User: The target is an AMP-binding enzyme from Enterobacterales.

Target sequence: EAGEIEARLLQCHGVQGAVVIAREDSPGDTRLVAYLCARPEAELHPAALRQQLAGYLADYMIPSAFVTLDALPLTPNGKLDRQA

Starting nanobody, numbered sequentially: EVQLQASGGGLVQAGGSLRLSCAASGRSISNLPMAWFRQAPGKEREFVTAIVPIGDVASYTDSVKGRFTISRDNAKNTVYLEMNSLKPEDTAVYYCATVLPLDGLSVRRSSSYNYWGQGTQVTVSS

In silico complex, binder last:
Amino acid sequence: EAGEIEARLLQCHGVQGAVVIAREDSPGDTRLVAYLCARPEAELHPAALRQQLAGYLADYMIPSAFVTLDALPLTPNGKLDRQA
Amino acid sequence: EVQLQASGGGLVQAGGSLRLSCAASGRSISNLPMAWFRQAPGKEREFVTAIVPIGDVASYTDSVKGRFTISRDNAKNTVYLEMNSLKPEDTAVYYCATVLPLDGLSVRRSSSYNYWGQGTQVTVSS
């Protein structure tokens, strides 16, 4: 569940925002991509994030890729704000 | 494997506008982050803007906010950079870039990208 993964990412050190998207590279092959923004002065490292998530999530729920952005404009419902 | 072709540069007066295109081939860009960087003579390549596939969320360097707009047209497999209110300081070679396979990526960091287009020259005269 993407929301569960997002909630755990938000508890990781330095993570200010997180959005997890499932994407299908081939029919039947789904991978998880986490889009993150960091707290000021924080640097996010995918290996450290995977290790932190492994304490709470099954292996298949751990994102295979992590993309760091400046910000994630989310609506109150947790969806991306396309008006930005 | 993806090939990127940047185009649309030229000579323009200060205050003018240009639209750059980055046409991709070999792979759809619909699920890839795409970025523009620029490099002026004697300077390091610097981040301009990036767009990610989640809702087409964009990041911009401060000096171009409000003047530049990145967009994506998946049907044409192309990313655009609309540049308005151009200044002489915008003079540079502009490059588009992406990354494949997607792994760890910081959108502002040029070292995160492994596929680069040929540059297109933008020259803004006063």

Advisor: Every structure and outcome here comes from computation, not laboratory measurement.

User: True or false: with R to T at position 108, the nanobody is predicted to bind about as well as before.

Advisor: True. R108, in CDR3, forms a salt bridge with the target's D70, which the shorter, neutral threonine only grazes. That bridge seems dispensable. The starting design remains the parent sequence, on which the next edit is made.

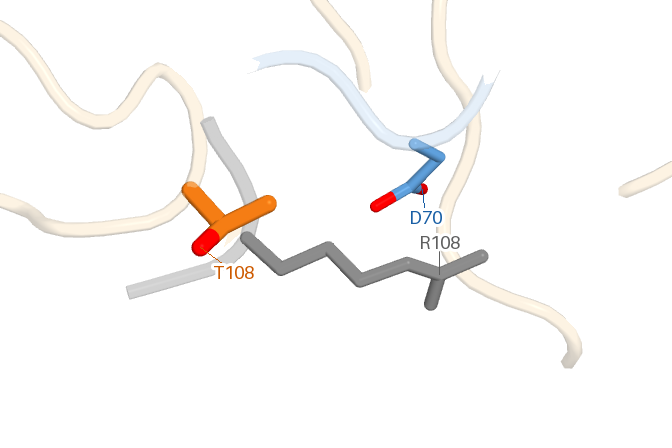
R to T at position 108 near D70, with the old side chain gray, the new one orange and target residues blue. Throughout, dashed lines are the polar contacts of just the one model drawn; a bond that most other predictions lack is treated as absent in the text.

User: Would a variant with D to W at position 103 bind better or worse?

Advisor: Neither, by prediction. This CDR3 residue trades a salt bridge with the target's R50 for light contact with S64, A65 and F66. The large ring finds little to grip, and the edit is left behind.

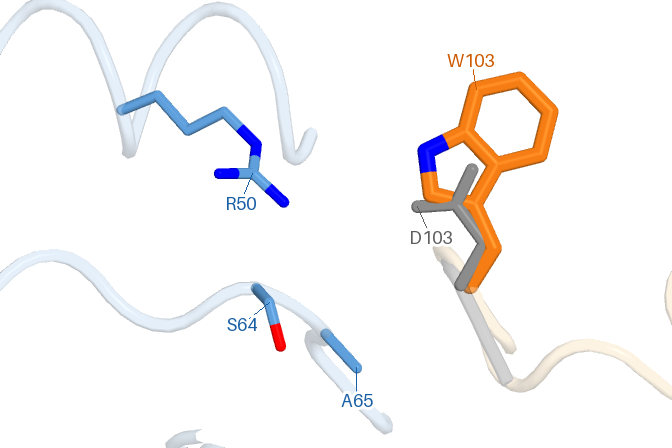
D to W at position 103, with target R50, S64 and A65.

User: Would S to N at position 106 be worth keeping?

Advisor: Yes, predicted binding improves. Both residues only brush the target's T68 from CDR3, so local contacts don't explain the gain, although the binder's I54 newly touches target V19. This becomes the parent sequence.

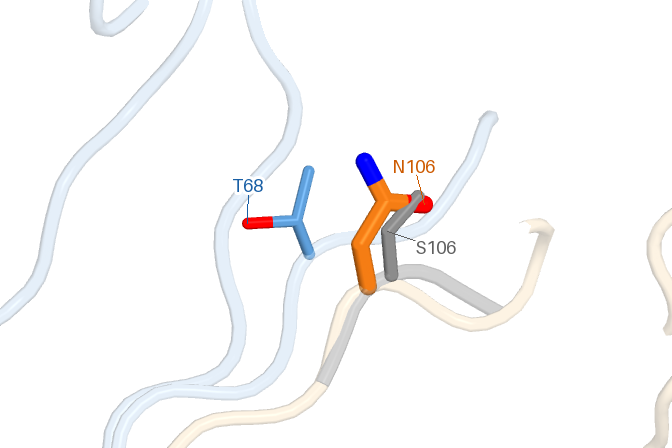
S to N at position 106, with target T68.

User: What does S to Y at position 59 do to affinity?

Advisor: It lowers predicted affinity. S59, in CDR2, rests against the target's D70. Tyrosine also reaches L69 and hydrogen-bonds to the A71 backbone, but the binder's V57 loses L69 and R109 loses its salt bridge with E43. The ring may displace its neighbors, and it is dropped.

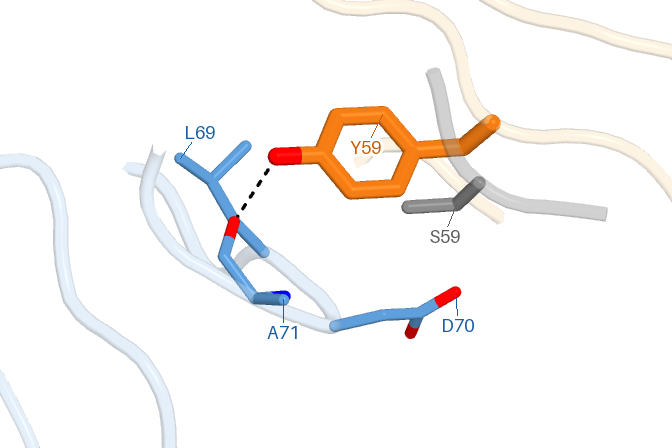
S to Y at position 59, with target L69, D70 and A71.

User: How does G to I at position 55, with L to V at position 102, look?

Advisor: Unremarkable, with modelled binding about unchanged. In CDR2, isoleucine reaches the target's I21, Y35 and L80, where glycine had no steady contact. In CDR3, valine keeps the backbone hydrogen bond to target R31 but loses leucine's contacts with V33, A65 and V67. Gain and loss may cancel; neither edit is kept.

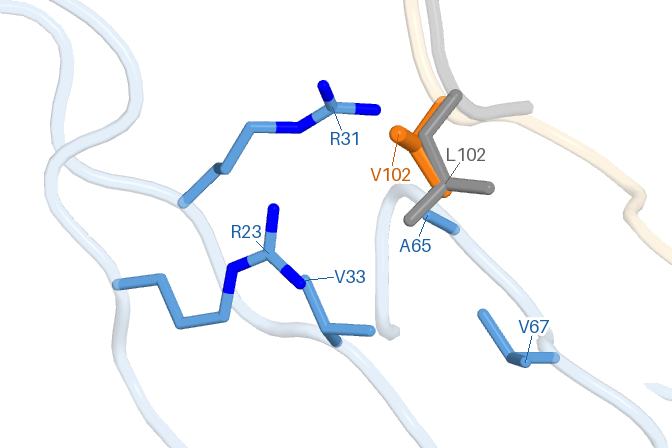
L to V at position 102, with target R23, R31, V33, A65 and V67.

User: Is V to Y at position 57, with R to N at position 109, expected to keep, gain or lose binding?

Advisor: It is expected to keep it. In CDR2, tyrosine retains valine's contacts with the target's L69 and P73 and adds a hydrogen bond to the A71 backbone. In CDR3, asparagine gives up the salt bridge to E43. Their separate effects are unknown, and the parent sequence stands.

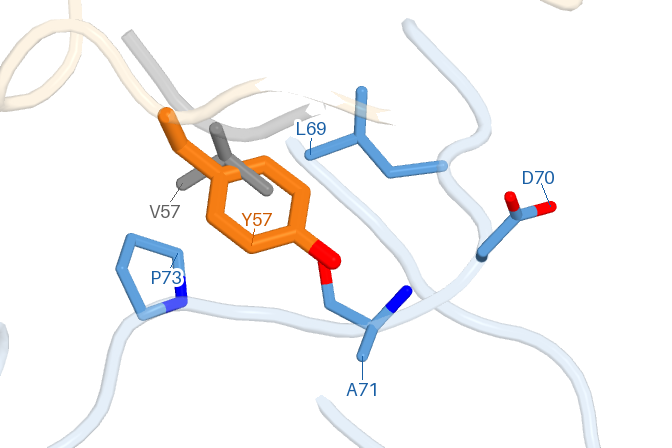
V to Y at position 57, with target L69, D70, A71 and P73.

User: True or false: L to Q at position 102 leaves binding about equal.

Advisor: False; predicted binding is weaker. Leucine lies against the target's nonpolar V33, A65 and V67, which probably suit a polar amide poorly. The variant cannot be placed reliably on the target, so its contacts are unknown. Leucine stays.

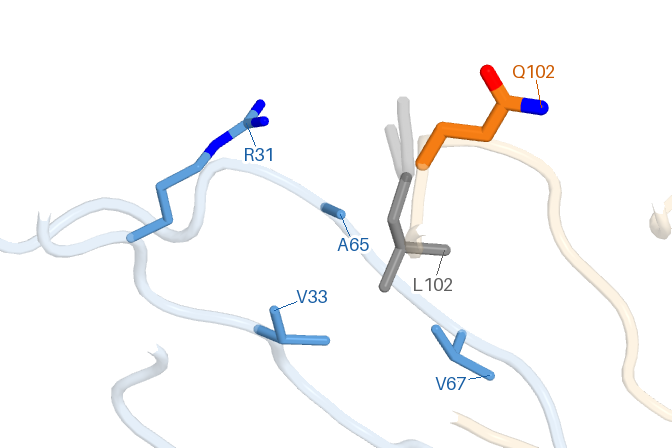
L to Q at position 102, with target R31, V33, A65 and V67.

User: Is L to V at position 102, on its own, better or worse?

Advisor: Far worse in the prediction, with no dependable bound structure, so it is discarded. Valine is nonpolar but probably too short to cover leucine's patch. The comparison suggests that isoleucine at binder position 55 compensated for it in the earlier step.

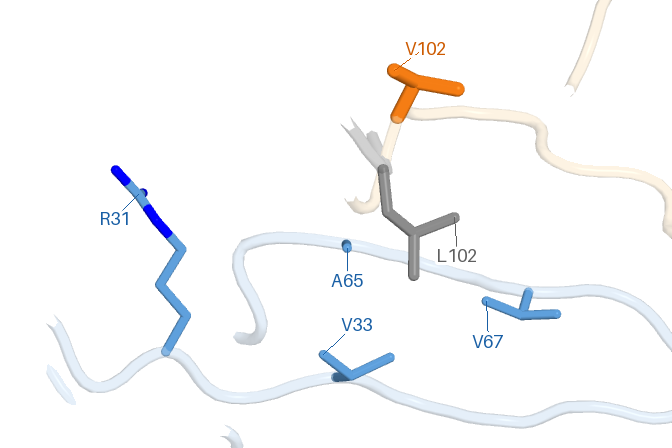
L to V at position 102, with target R31, V33, A65 and V67.

User: Would I to V at position 54, with L to I at position 102, be worth adopting?

Advisor: No, predicted binding declines. I54, in CDR2, contacts the target's V19, I21 and Y35, and valine shortens it, while isoleucine moves the branch at 102 closer to the backbone. Either could spoil a nonpolar fit, but the modelled complex is too uncertain to say.

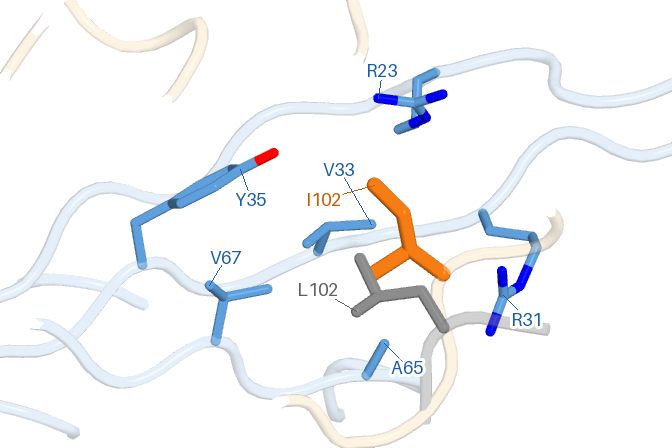
L to I at position 102, with target R23, R31, V33, Y35, A65 and V67.

User: What does P to I at position 53, with V to A at position 107, do to affinity?

Advisor: The pair lowers computed affinity. In CDR2, proline only skims the target's Y35, whereas isoleucine presses against Y35 and R23 and makes a backbone hydrogen bond to R23. In CDR3, alanine keeps the backbone pairing with T68 but loses L69. The binder's L102 also loses its bond to R31. Lost proline rigidity or lost nonpolar contact could be responsible; both edits are dropped.

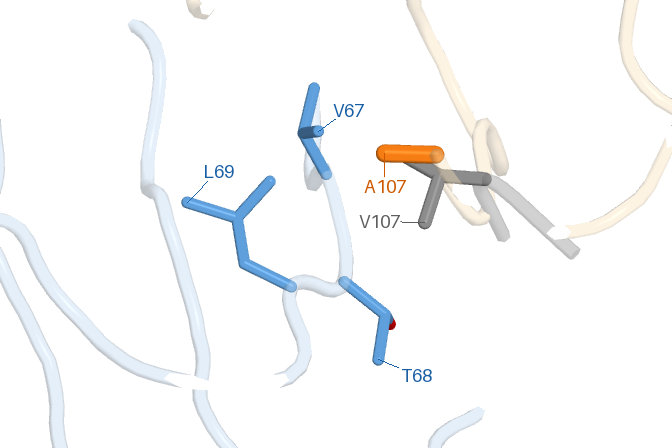
V to A at position 107, with target V67, T68 and L69.

User: How does I to L at position 54 look?

Advisor: Promising: predicted binding improves. Leucine keeps the target's I21 and Y35 and exchanges V19 for L80, though the binder's L102 loses V33. With size unchanged, leucine's shape presumably fits this hydrophobic patch better. It joins N106 in the parent sequence.

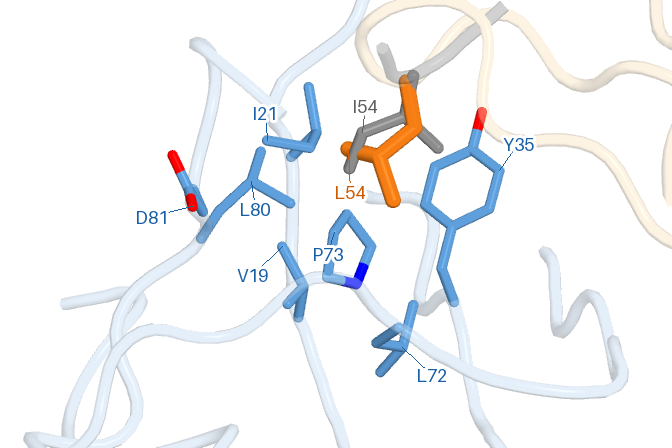
I to L at position 54, with target V19, I21, Y35 and L80 among the surrounding residues.

User: On this parent sequence, should L to Q at position 102 keep, gain or lose binding?

Advisor: It is expected to lose a great deal. Leucine's contacts with the target's A65 and V67, and its backbone bond to R31, give way to glancing touches on R23, A65, F66 and V67. The polar group appears unable to settle here, so leucine remains.

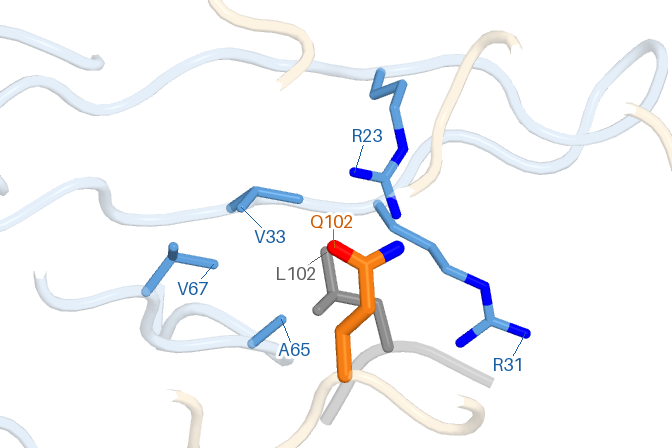
L to Q at position 102, with target R23, R31, V33, A65 and V67.

User: True or false: G to D at position 55, with S to D at position 112, leaves binding about equal.

Advisor: False; the variant is predicted to bind better. D55 forms a salt bridge with the target's R82, where glycine had no stable partner. Position 112, in CDR3, has no lasting target contact either way. The binder's P53 also gains Y35, while N31 loses its hydrogen bond to R23. The bridge is a plausible cause, but neither edit is tested alone. Both enter the parent sequence.

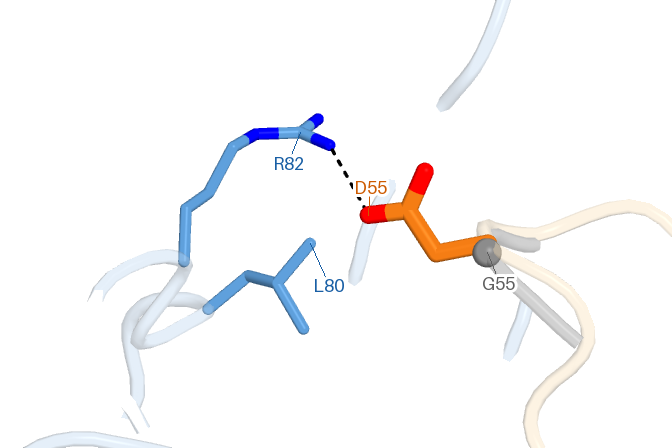
G to D at position 55, with target L80 and R82.

User: With those aspartates present, is L to Q at position 102 better or worse?

Advisor: Worse; predicted binding drops. Leucine sits against the target's A65 and V67, while glutamine merely skims R31, S64, A65 and F66. The binder's P53 loses Y35 too. The need for a nonpolar side chain seems to persist, and the edit is set aside.

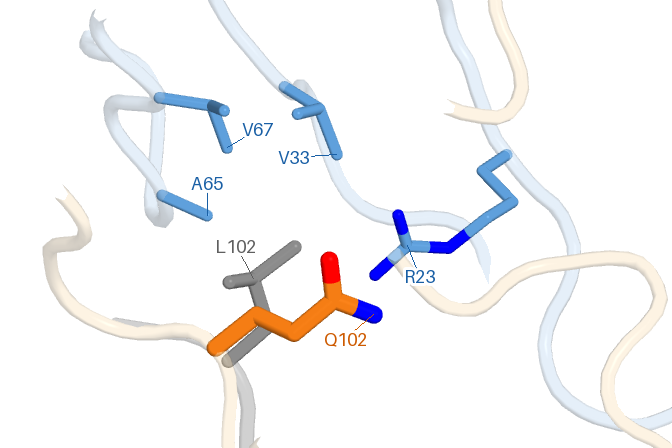
L to Q at position 102, with target R23, V33, A65 and V67.

User: Would V to L at position 57 be worth keeping?

Advisor: Not especially; computed binding hardly moves. Both residues touch the target's L69 and P73, so the extra carbon seems to add little. Valine stays.

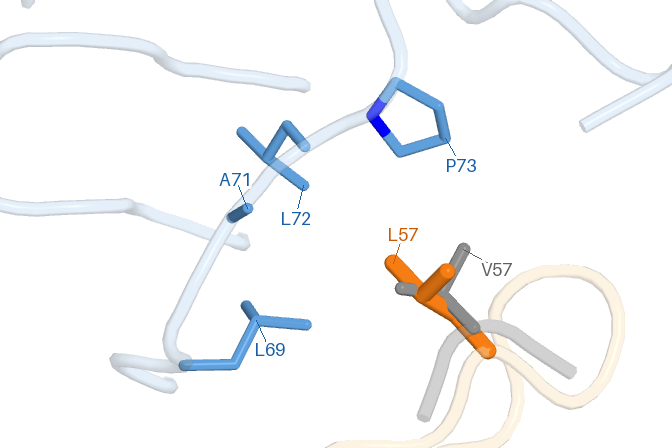
V to L at position 57, with target L69, A71, L72 and P73.

User: What does V to I at position 107 do to affinity?

Advisor: Nothing meaningful; predicted affinity holds steady. Isoleucine preserves the backbone pairing with the target's T68 and the contacts with T68 and L69. Both side chains are beta-branched and nonpolar, which suits pairing along a strand. The parent sequence is unchanged.

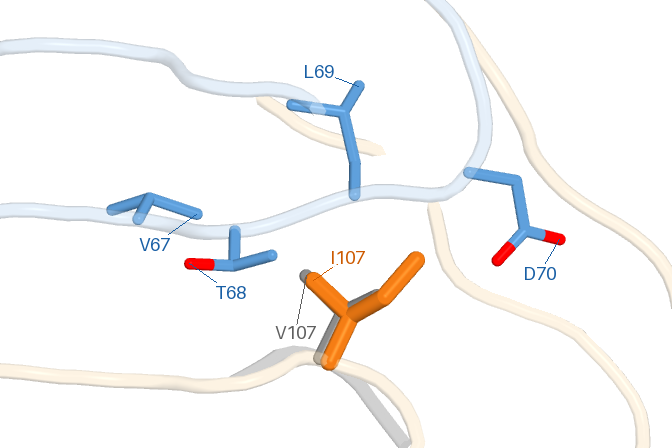
V to I at position 107, with target V67, T68, L69 and D70.

User: How does V to R at position 107 look?

Advisor: Very poor: predicted binding falls sharply, and no trustworthy arrangement emerges. A long, charged side chain probably fits badly where valine meets the target's L69, and may disturb the pairing with T68. It is not kept.

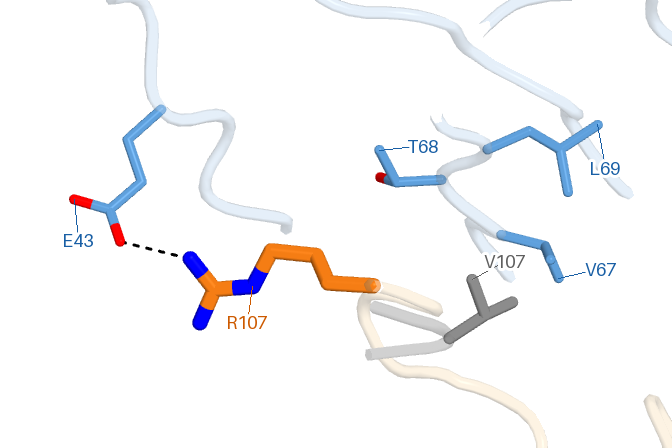
V to R at position 107, with target E43, V67, T68 and L69.

User: Which design is best overall, and what does this target want?

Advisor: The best carries L54, D55, N106 and D112. It is predicted to bind far better than the start, with a confidently modelled interface.

Final sequence: EVQLQASGGGLVQAGGSLRLSCAASGRSISNLPMAWFRQAPGKEREFVTAIVPLDDVASYTDSVKGRFTISRDNAKNTVYLEMNSLKPEDTAVYYCATVLPLDGLNVRRSSDYNYWGQGTQVTVSS

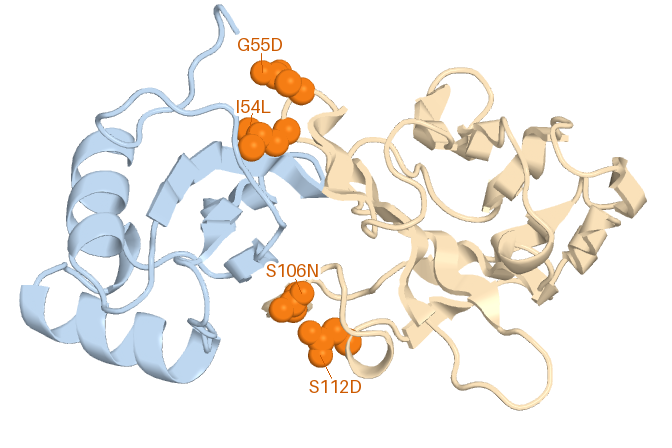
The final complex, with the target pale blue, the binder pale orange and side chains that differ from the start as orange spheres.

The predictions favor a CDR3 whose backbone, at 103, 105 and 107, pairs with the target's F66 and T68. Alongside it, they favor leucine at 102 against A65 and V67, valine or isoleucine at 107 against L69, and asparagine over serine at 106.

In CDR2, they favor leucine at 54 against the target's V19, I21, Y35 and L80, and accept valine or leucine at 57 against L69 and P73. Aspartate at 55, facing R82, is favored together with D112. The salt bridges from binder positions 103 and 108 appear less important than the nonpolar contacts.

The predictions argue against glutamine at 102, valine there without compensation, arginine at 107 and tyrosine at 59. They also disfavor combining V54 with I102, or I53 with A107.